Client: What is the target?

Consultant: It is NusB, a transcription antitermination protein from a Rhodospirillaceae bacterium.

Client: Here are the sequences. Where is the site?

Target: MADQESSSSRSAGNASRSTARLAAVQALYQHAIAGTPVERIISEGIHHSFAGALDDQELVPPDRALFARIVRGVHARRADLDGLVDGALEGSWSRDRLETLLVAILRAGCWELLDAADPPTRIVIKDYIDLTHAFFAGREPGMVNAVLDKIARRVRDDLAPAGAASTDG

Starting minibinder: MSRIKYFISFLKLLRDLFYKDDNFTEKEYLEIILELKNWQEFLRELYNDDEVSDEDKGLITKIFKLIKEFLDDIEEKFKKKK

In silico complex, binder last:
């Protein structure tokens, strides 16, 4: 059936971009914790295994262009991104008290919203909220949604309807 | 489920960083230990969620065991550093 291949190809493309966002967040985390130069992480990629265990749970390969763009973009503009994130954080949230992984998610999401490429705002925000849900059970996904939505309203022409970016909806 | 695969991917990264790089500070060891224990708590909550399939529960159990093995290794290595 020819239609399955076309549908599967489109799904693989979306999954490849989601994997790239995870890989980029992982690269930023590795740089922050281990000091590994970002260009070395980009060159080697993010591929690890447990000696046979859970190897059948591998994600699809990342969109390597998107991966590299996010990592380089965040690294080059970190101070600007941190300023935007600081301005968008509300209440008791403070970037300097957030876990390293959460800061990496916010930086990557913020950068991608600033980027000139044309993924819809809704898609970008949803993927970073899904990433946040993978690691945090508390108030963190809601905070990421609020921060990225606020930044998007300042920097994107294609503002999403209010309910489209919510992971709780 | 992509959330579980994201978990596995990040756990693989932490394990690889730990076994490849012997130059972690005491603070970095403690942060990794705390993170892994928090993830075990999260996985326990997820396991008890009625909407999680039996297949995913089996996978969560495997991840929990691997985290325990990793914690044992980290704690042993941390003990030797002291």
């Amino acid at each position: 059936m020819a239609d399955q291949e076309s549908s599967s190809s489109r799904s693989a493309g979306n999954a490849s971009r989601s994997t790239a966002r995870l890989a980029a967040v992982q690269a930023l985390y590795q740089h922050a914790i281990a000091g590994t130069p970002v260009e070395r992480i980009i060159s080697e990629g993010i591929h690890h295994s447990f000696a046979g265990a859970l190897d059948d749970q591998e994600l699809v390969p990342p969109d390597r262009a998107l991966f590299a763009r996010i990592v380089r973009g965040v690294h080059a503009r970190r101070a600007d991104l941190d300023g935007l994130v600081d301005g968008a954080l509300e209440g008791s949230w403070s970037r300097d008290r957030l876990e390293t992984l959460l800061v990496a998610i916010l930086r990557a999401g913020c950068w991608e919203l600033l980027d000139a490429a044309d993924p819809p705002t809704r898609i970008v925000i949803k993927d970073y909220i899904d990433l946040t849900h993978a690691f945090f059970a508390g108030r963190e996904p809601g905070m990421v949604n609020a921060v990225l939505d606020k930044i998007a309203r300042r920097v994107r022409d294609d503002l999403a309807p209010a309910g489209a970016a919510s992971t709780d909806g | 489920m992509s959330r579980i695969k994201y978990f596995i991917s990040f756990l693989k990264l932490l394990r690889d960083l730990f076994y490849k790089d012997d130059n972690f500070t005491e603070k970095e060891y403690l942060e990794i230990i705390l993170e892994l224990k928090n993830w075990q708590e999260f996985l326990r909550e997820l396991y008890n969620d009625d909407e999680v399939s039996d297949e995913d529960k089996g996978l969560i159990t495997k991840i929990f065991k691997l985290i325990k093995e990793f914690l044992d290794d980290i704690e042993e290595k941390f003990k030797k550093k002291k």

Consultant: The site is largely helical, including the target's L22, Q26, Y29, L101, A134 and F135, with loops contributing H48, F50, L54 and Q57. The binder meets it mainly through its first helix. All structures and outcomes here are computed, not measured. We compare each mutant with the reference, the best design so far.

Client: What happens with R to F at position 3, Y to T at position 6 and W to F at position 39?

Consultant: R3 touches the target's H133 and A134, Y6 its L22, L59, L131, A134 and F135, and W39 its F135. The predicted effect is strongly negative, with no reliable pose. Threonine may leave that hydrophobic patch underfilled, but the substitutions cannot be separated.

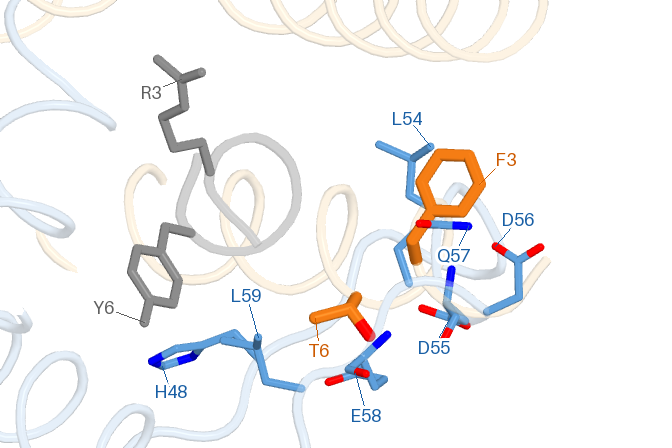
Y to T at position 6 and R to F at position 3, overlaid on the reference pose, with old side chains gray, new ones orange and target residues, including L54, Q57 and L59, blue. Only one of the repeated predictions is pictured each time, with dashes for its possible hydrogen bonds; the text counts only contacts that most of the models share.

Client: And F to I at position 10?

Consultant: F10 rests against the target's Q26, Y29, L101 and F135. The substitution is predicted to weaken binding, and the placement becomes uncertain. Isoleucine is shorter and branches near the backbone, so it may not reach as deep.

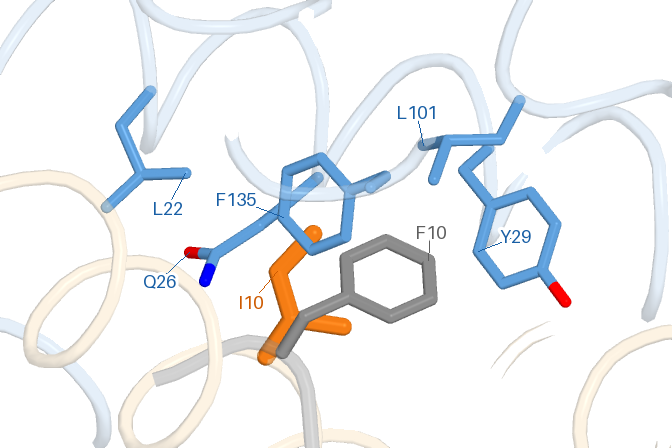
F to I at position 10, with the target's Q26, Y29, L101 and F135.

Client: What about K to R at position 12?

Consultant: K12 lies along the target's H48, S49 and F50. The mutant ranks about level. Arginine trades S49 for a hydrogen bond to the target's L54 backbone, while the binder's Y6 loses the target's F135, so the changes may cancel.

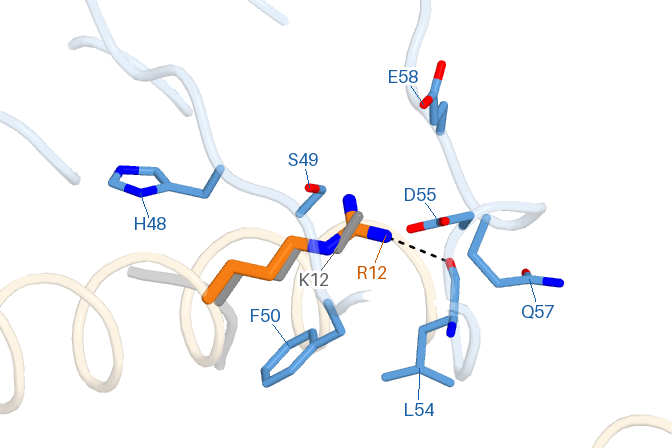
K to R at position 12, near the target's H48, F50 and L54.

Client: R to Y at position 15?

Consultant: R15 leans on the target's F50. The predicted effect is neutral. Tyrosine keeps that contact, suggesting either side chain can cover the ring. New hydrogen bonds from the binder's D16 to the target's S49 bring no evident benefit.

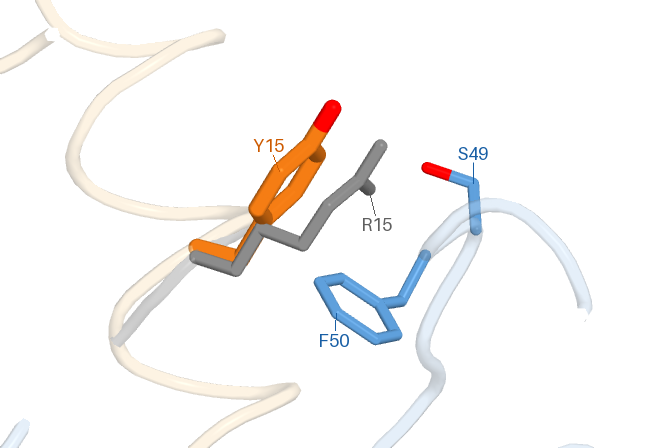
R to Y at position 15, beside the target's S49 and F50.

Client: How does K to I at position 62 fare?

Consultant: K62, on the third helix, touches the target's L54. This is expected neither to help nor to hurt. Isoleucine makes no lasting contact, so the original one seems dispensable.

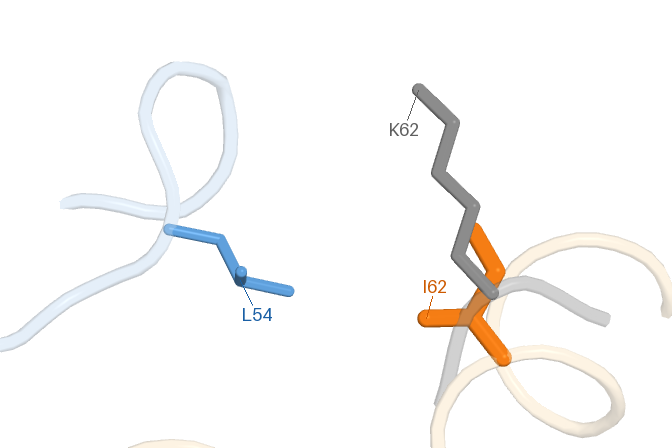
K to I at position 62, with the target's L54.

Client: Take R to K at position 3, F to E at position 10 and E to D at position 35.

Consultant: R3 meets the target's H133 and A134, F10 fills the pocket by its Y29 and F135, and E35 sits near its like-charged E99. Together these are predicted to diminish binding sharply, leaving no dependable pose. Burying a charge at position 10 is a plausible cause, though it is not isolated.

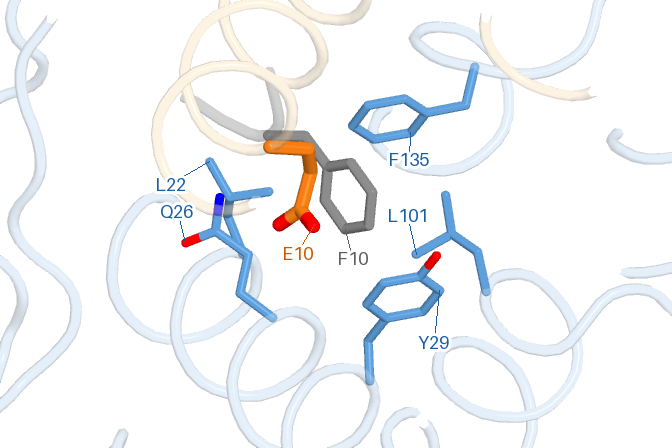
F to E at position 10, overlaid on the reference pose near the target's Y29, L101 and F135.

Client: What of R to Q at position 3, I to K at position 8 and L to P at position 66?

Consultant: R3 contacts the target's H133 and A134, I8 its L54 and Q57, and L66 its L54. The mutant ranks lower, and its pose is doubtful. Proline could disrupt the third helix, and lysine may cover the target's L54 poorly.

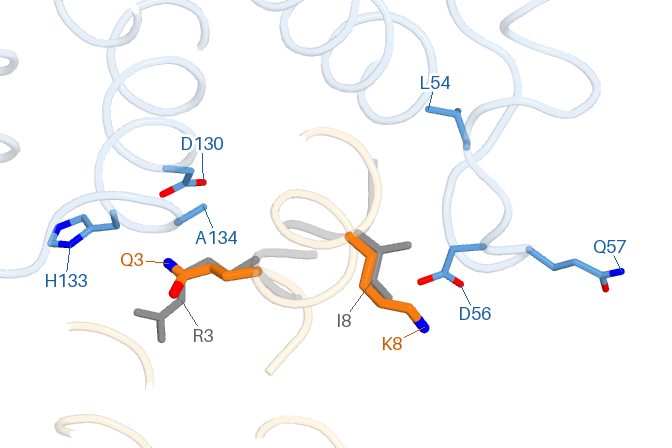
R to Q at position 3 and I to K at position 8, with the target's L54, Q57, H133 and A134.

Client: And F to I at position 7?

Consultant: F7 only grazes the target's A134 and F135. The predicted effect is positive, making this the reference. Isoleucine is equally marginal, but the binder's F24 and E28 now reach the target's I33. The binder's K12 gains the target's L54, while L11 loses the target's F50. The smaller side chain may let the helices settle differently.

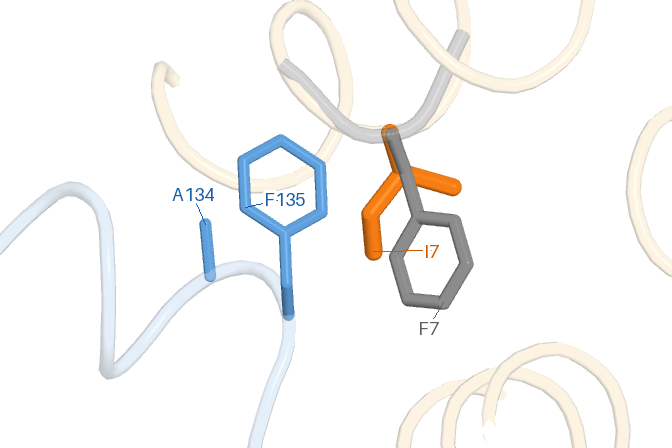
F to I at position 7, beside the target's A134 and F135.

Client: What about L to R at position 17, W to H at position 39 and L to F at position 59?

Consultant: L17 touches the target's Y29 and Q30, W39 its F135, and the binder's L59 its Q57. The combination is expected to hurt badly, and no convincing pose emerges. Losing hydrophobic cover over the target's aromatic rings may contribute.

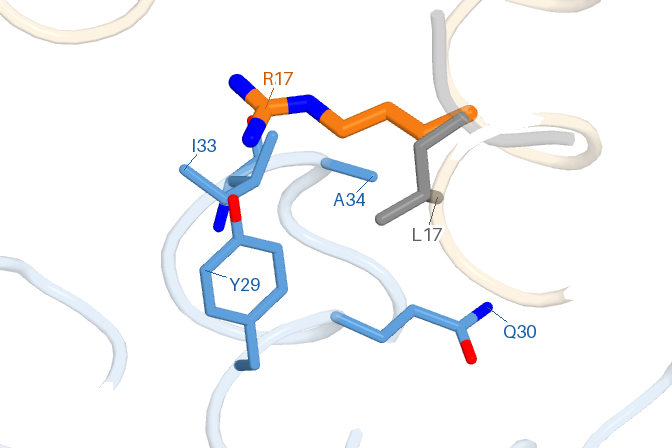
L to R at position 17, overlaid on the reference pose near the target's Y29, Q30 and I33.

Client: L to R at position 13?

Consultant: L13 sits against the target's Q26. Arginine is predicted to weaken binding. It hydrogen bonds to Q26, but the binder's S9 loses its backbone hydrogen bond to that residue. New contacts elsewhere, with the target's A34 and E99, apparently do not compensate.

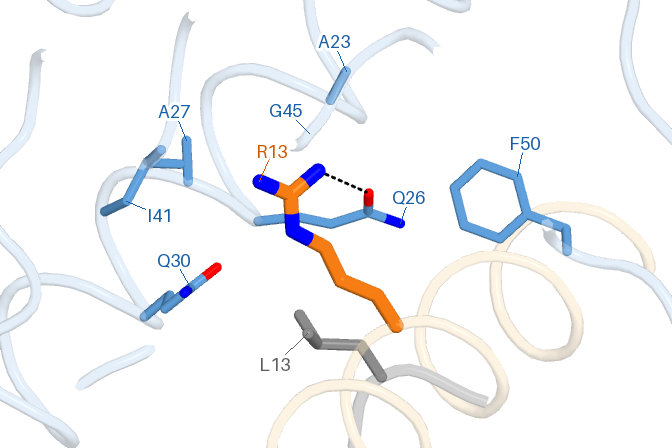
L to R at position 13, near the target's Q26 and Q30.

Client: How about K to L at position 27?

Consultant: K27 brushes the target's D96 and T100. Predicted binding is essentially unchanged. Leucine makes no consistent contact, suggesting a peripheral position.

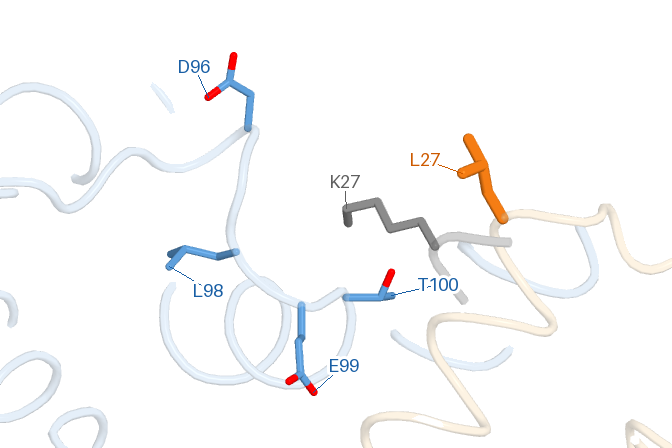
K to L at position 27, with the target's D96 and T100.

Client: And K to L at position 20?

Consultant: K20 scarcely reaches the target's S49. The mutant ranks alongside the reference. Leucine finds no stable partner, so its hydrophobic surface probably goes unused.

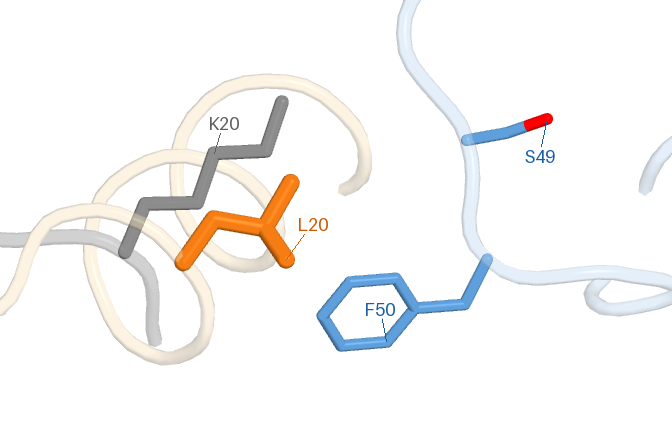
K to L at position 20, near the target's S49 and F50.

Client: What does Y to W at position 6 do?

Consultant: Y6 here contacts the target's L22, L59, L131 and A134. The predicted effect is neutral. Tryptophan keeps these and adds the target's D130, so the patch seems to accept either large aromatic.

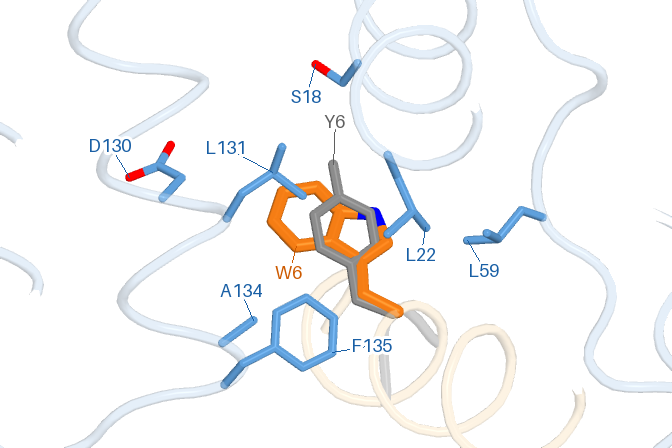
Y to W at position 6, among the target's L22, L59, D130, L131 and A134.

Client: Consider D to S at position 16, I to L at position 32 and L to S at position 34.

Consultant: In the reference, these only skim the target's S49, Y29 and E99, respectively. The set is predicted to boost binding greatly and becomes the reference. S16 nestles against the target's H48 and hydrogen bonds to it, while L32 and S34 make little or no contact. A small, neutral side chain may suit that loop, but no substitution can be credited alone.

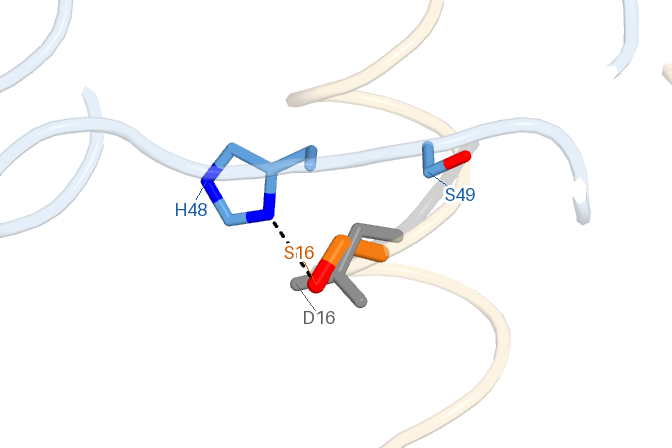
D to S at position 16, beside the target's H48 and S49.

Client: What about R to T at position 3, Y to K at position 6 and E to D at position 28?

Consultant: R3 hydrogen bonds to the target's backbone at H133 and A134, Y6 fills the patch around its L22 and L131, and E28 touches its I33. The mutant ranks far lower, without a trustworthy pose. Shorter side chains at 3 and 28, or a charge at 6, could be responsible.

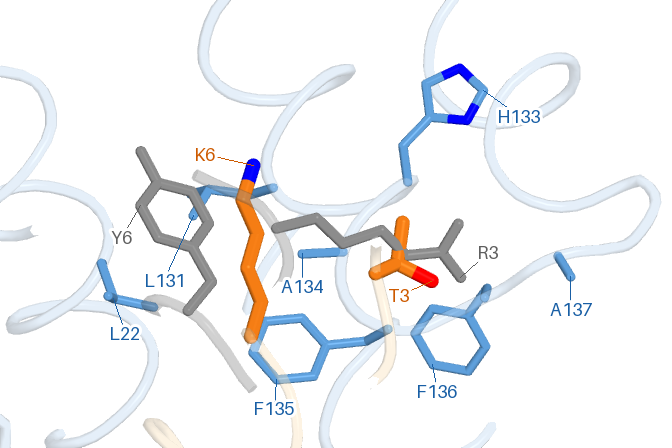
Y to K at position 6 and R to T at position 3, with the target's L22, L131, H133 and A134.

Client: L to I at position 17?

Consultant: L17 contacts the target's Y29, Q30 and I33. The predicted effect is strongly negative. Isoleucine keeps Y29 and Q30 but loses I33. That seems little for so large a drop, so its different branching may also spoil the fit.

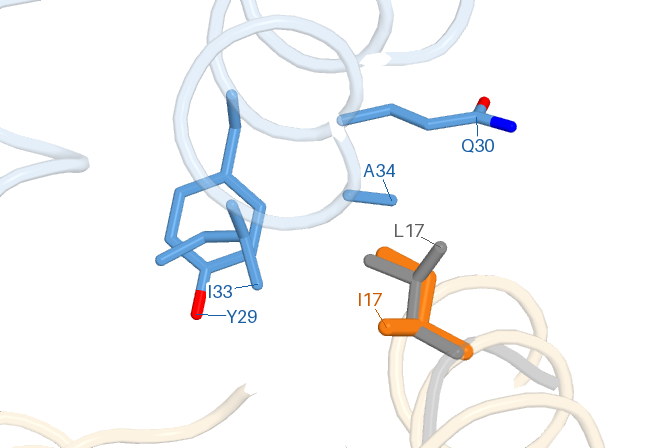
L to I at position 17, with the target's Y29, Q30 and I33.

Client: And F to M at position 10?

Consultant: F10 still lies against the target's Q26, Y29, L101 and F135. Methionine is predicted to strengthen binding and is carried forward. Its partners are identical, so contacts alone do not explain this. A long, flexible, nonpolar chain may fit better than a rigid ring or the shorter isoleucine.

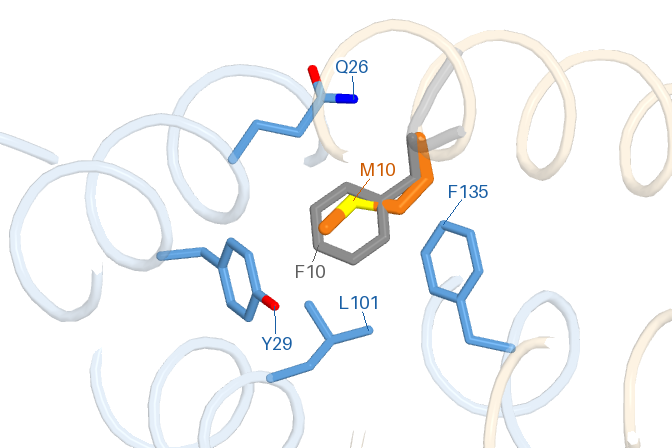
F to M at position 10, among the target's Q26, Y29, L101 and F135.

Client: What about Y to R at position 6, L to T at position 13 and E to K at position 28?

Consultant: Y6 occupies its hydrophobic patch, L13 touches the target's Q26 and H48, and E28 its I33. This is expected to hurt considerably. R6 loses the target's L59 and F135, T13 makes only faint contact, and K28 retains I33. Thinner packing along the first helix is a likely cause.

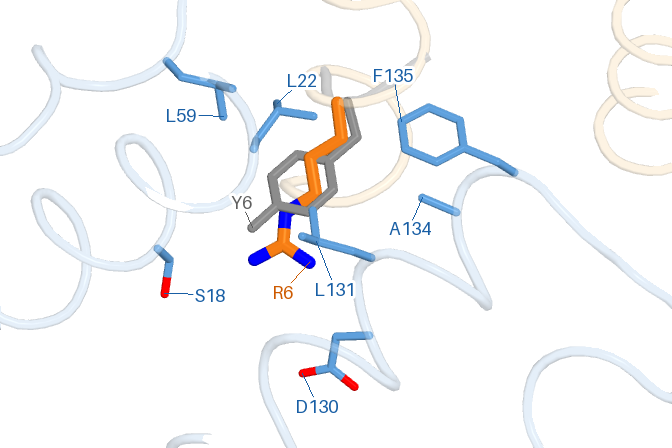
Y to R at position 6, with the target's L22, L59, L131 and F135.

Client: Which design is best overall?

Consultant: The one carrying I7, M10, S16, L32 and S34. It ranks far higher than the start, with a confidently predicted interface.

Its sequence: MSRIKYIISMLKLLRSLFYKDDNFTEKEYLELISELKNWQEFLRELYNDDEVSDEDKGLITKIFKLIKEFLDDIEEKFKKKK

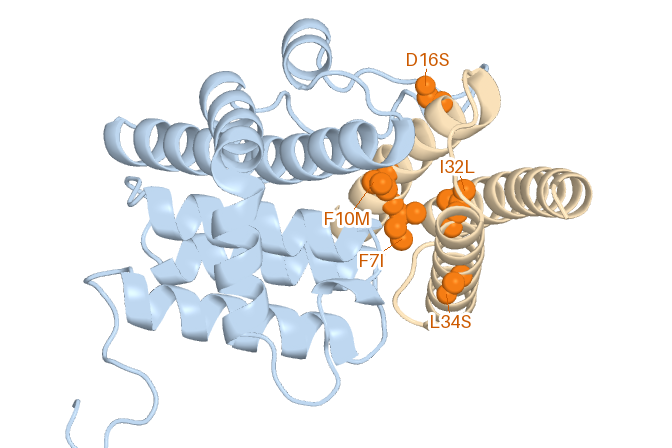
The final complex, with the target pale blue, the binder pale orange and the substituted side chains as orange spheres.

Client: So what does this target want from a binder?

Consultant: The predictions favor a first helix with a large aromatic at 6 against the target's L22 and L131, methionine at 10 by its Y29 and F135, and leucines at 13 and 17. The binder's R3 and S9 supply hydrogen bonds, and W39 covers the target's F135. Isoleucine is favored at 7, as is serine at 16, at least alongside L32 and S34.

They argue against isoleucine at 10 or 17 and arginine at 13. Charges at 6, 10 or 17 also look risky, though these appear only in combinations. Leucine at 20 or 27 and isoleucine at 62 bring no predicted gain.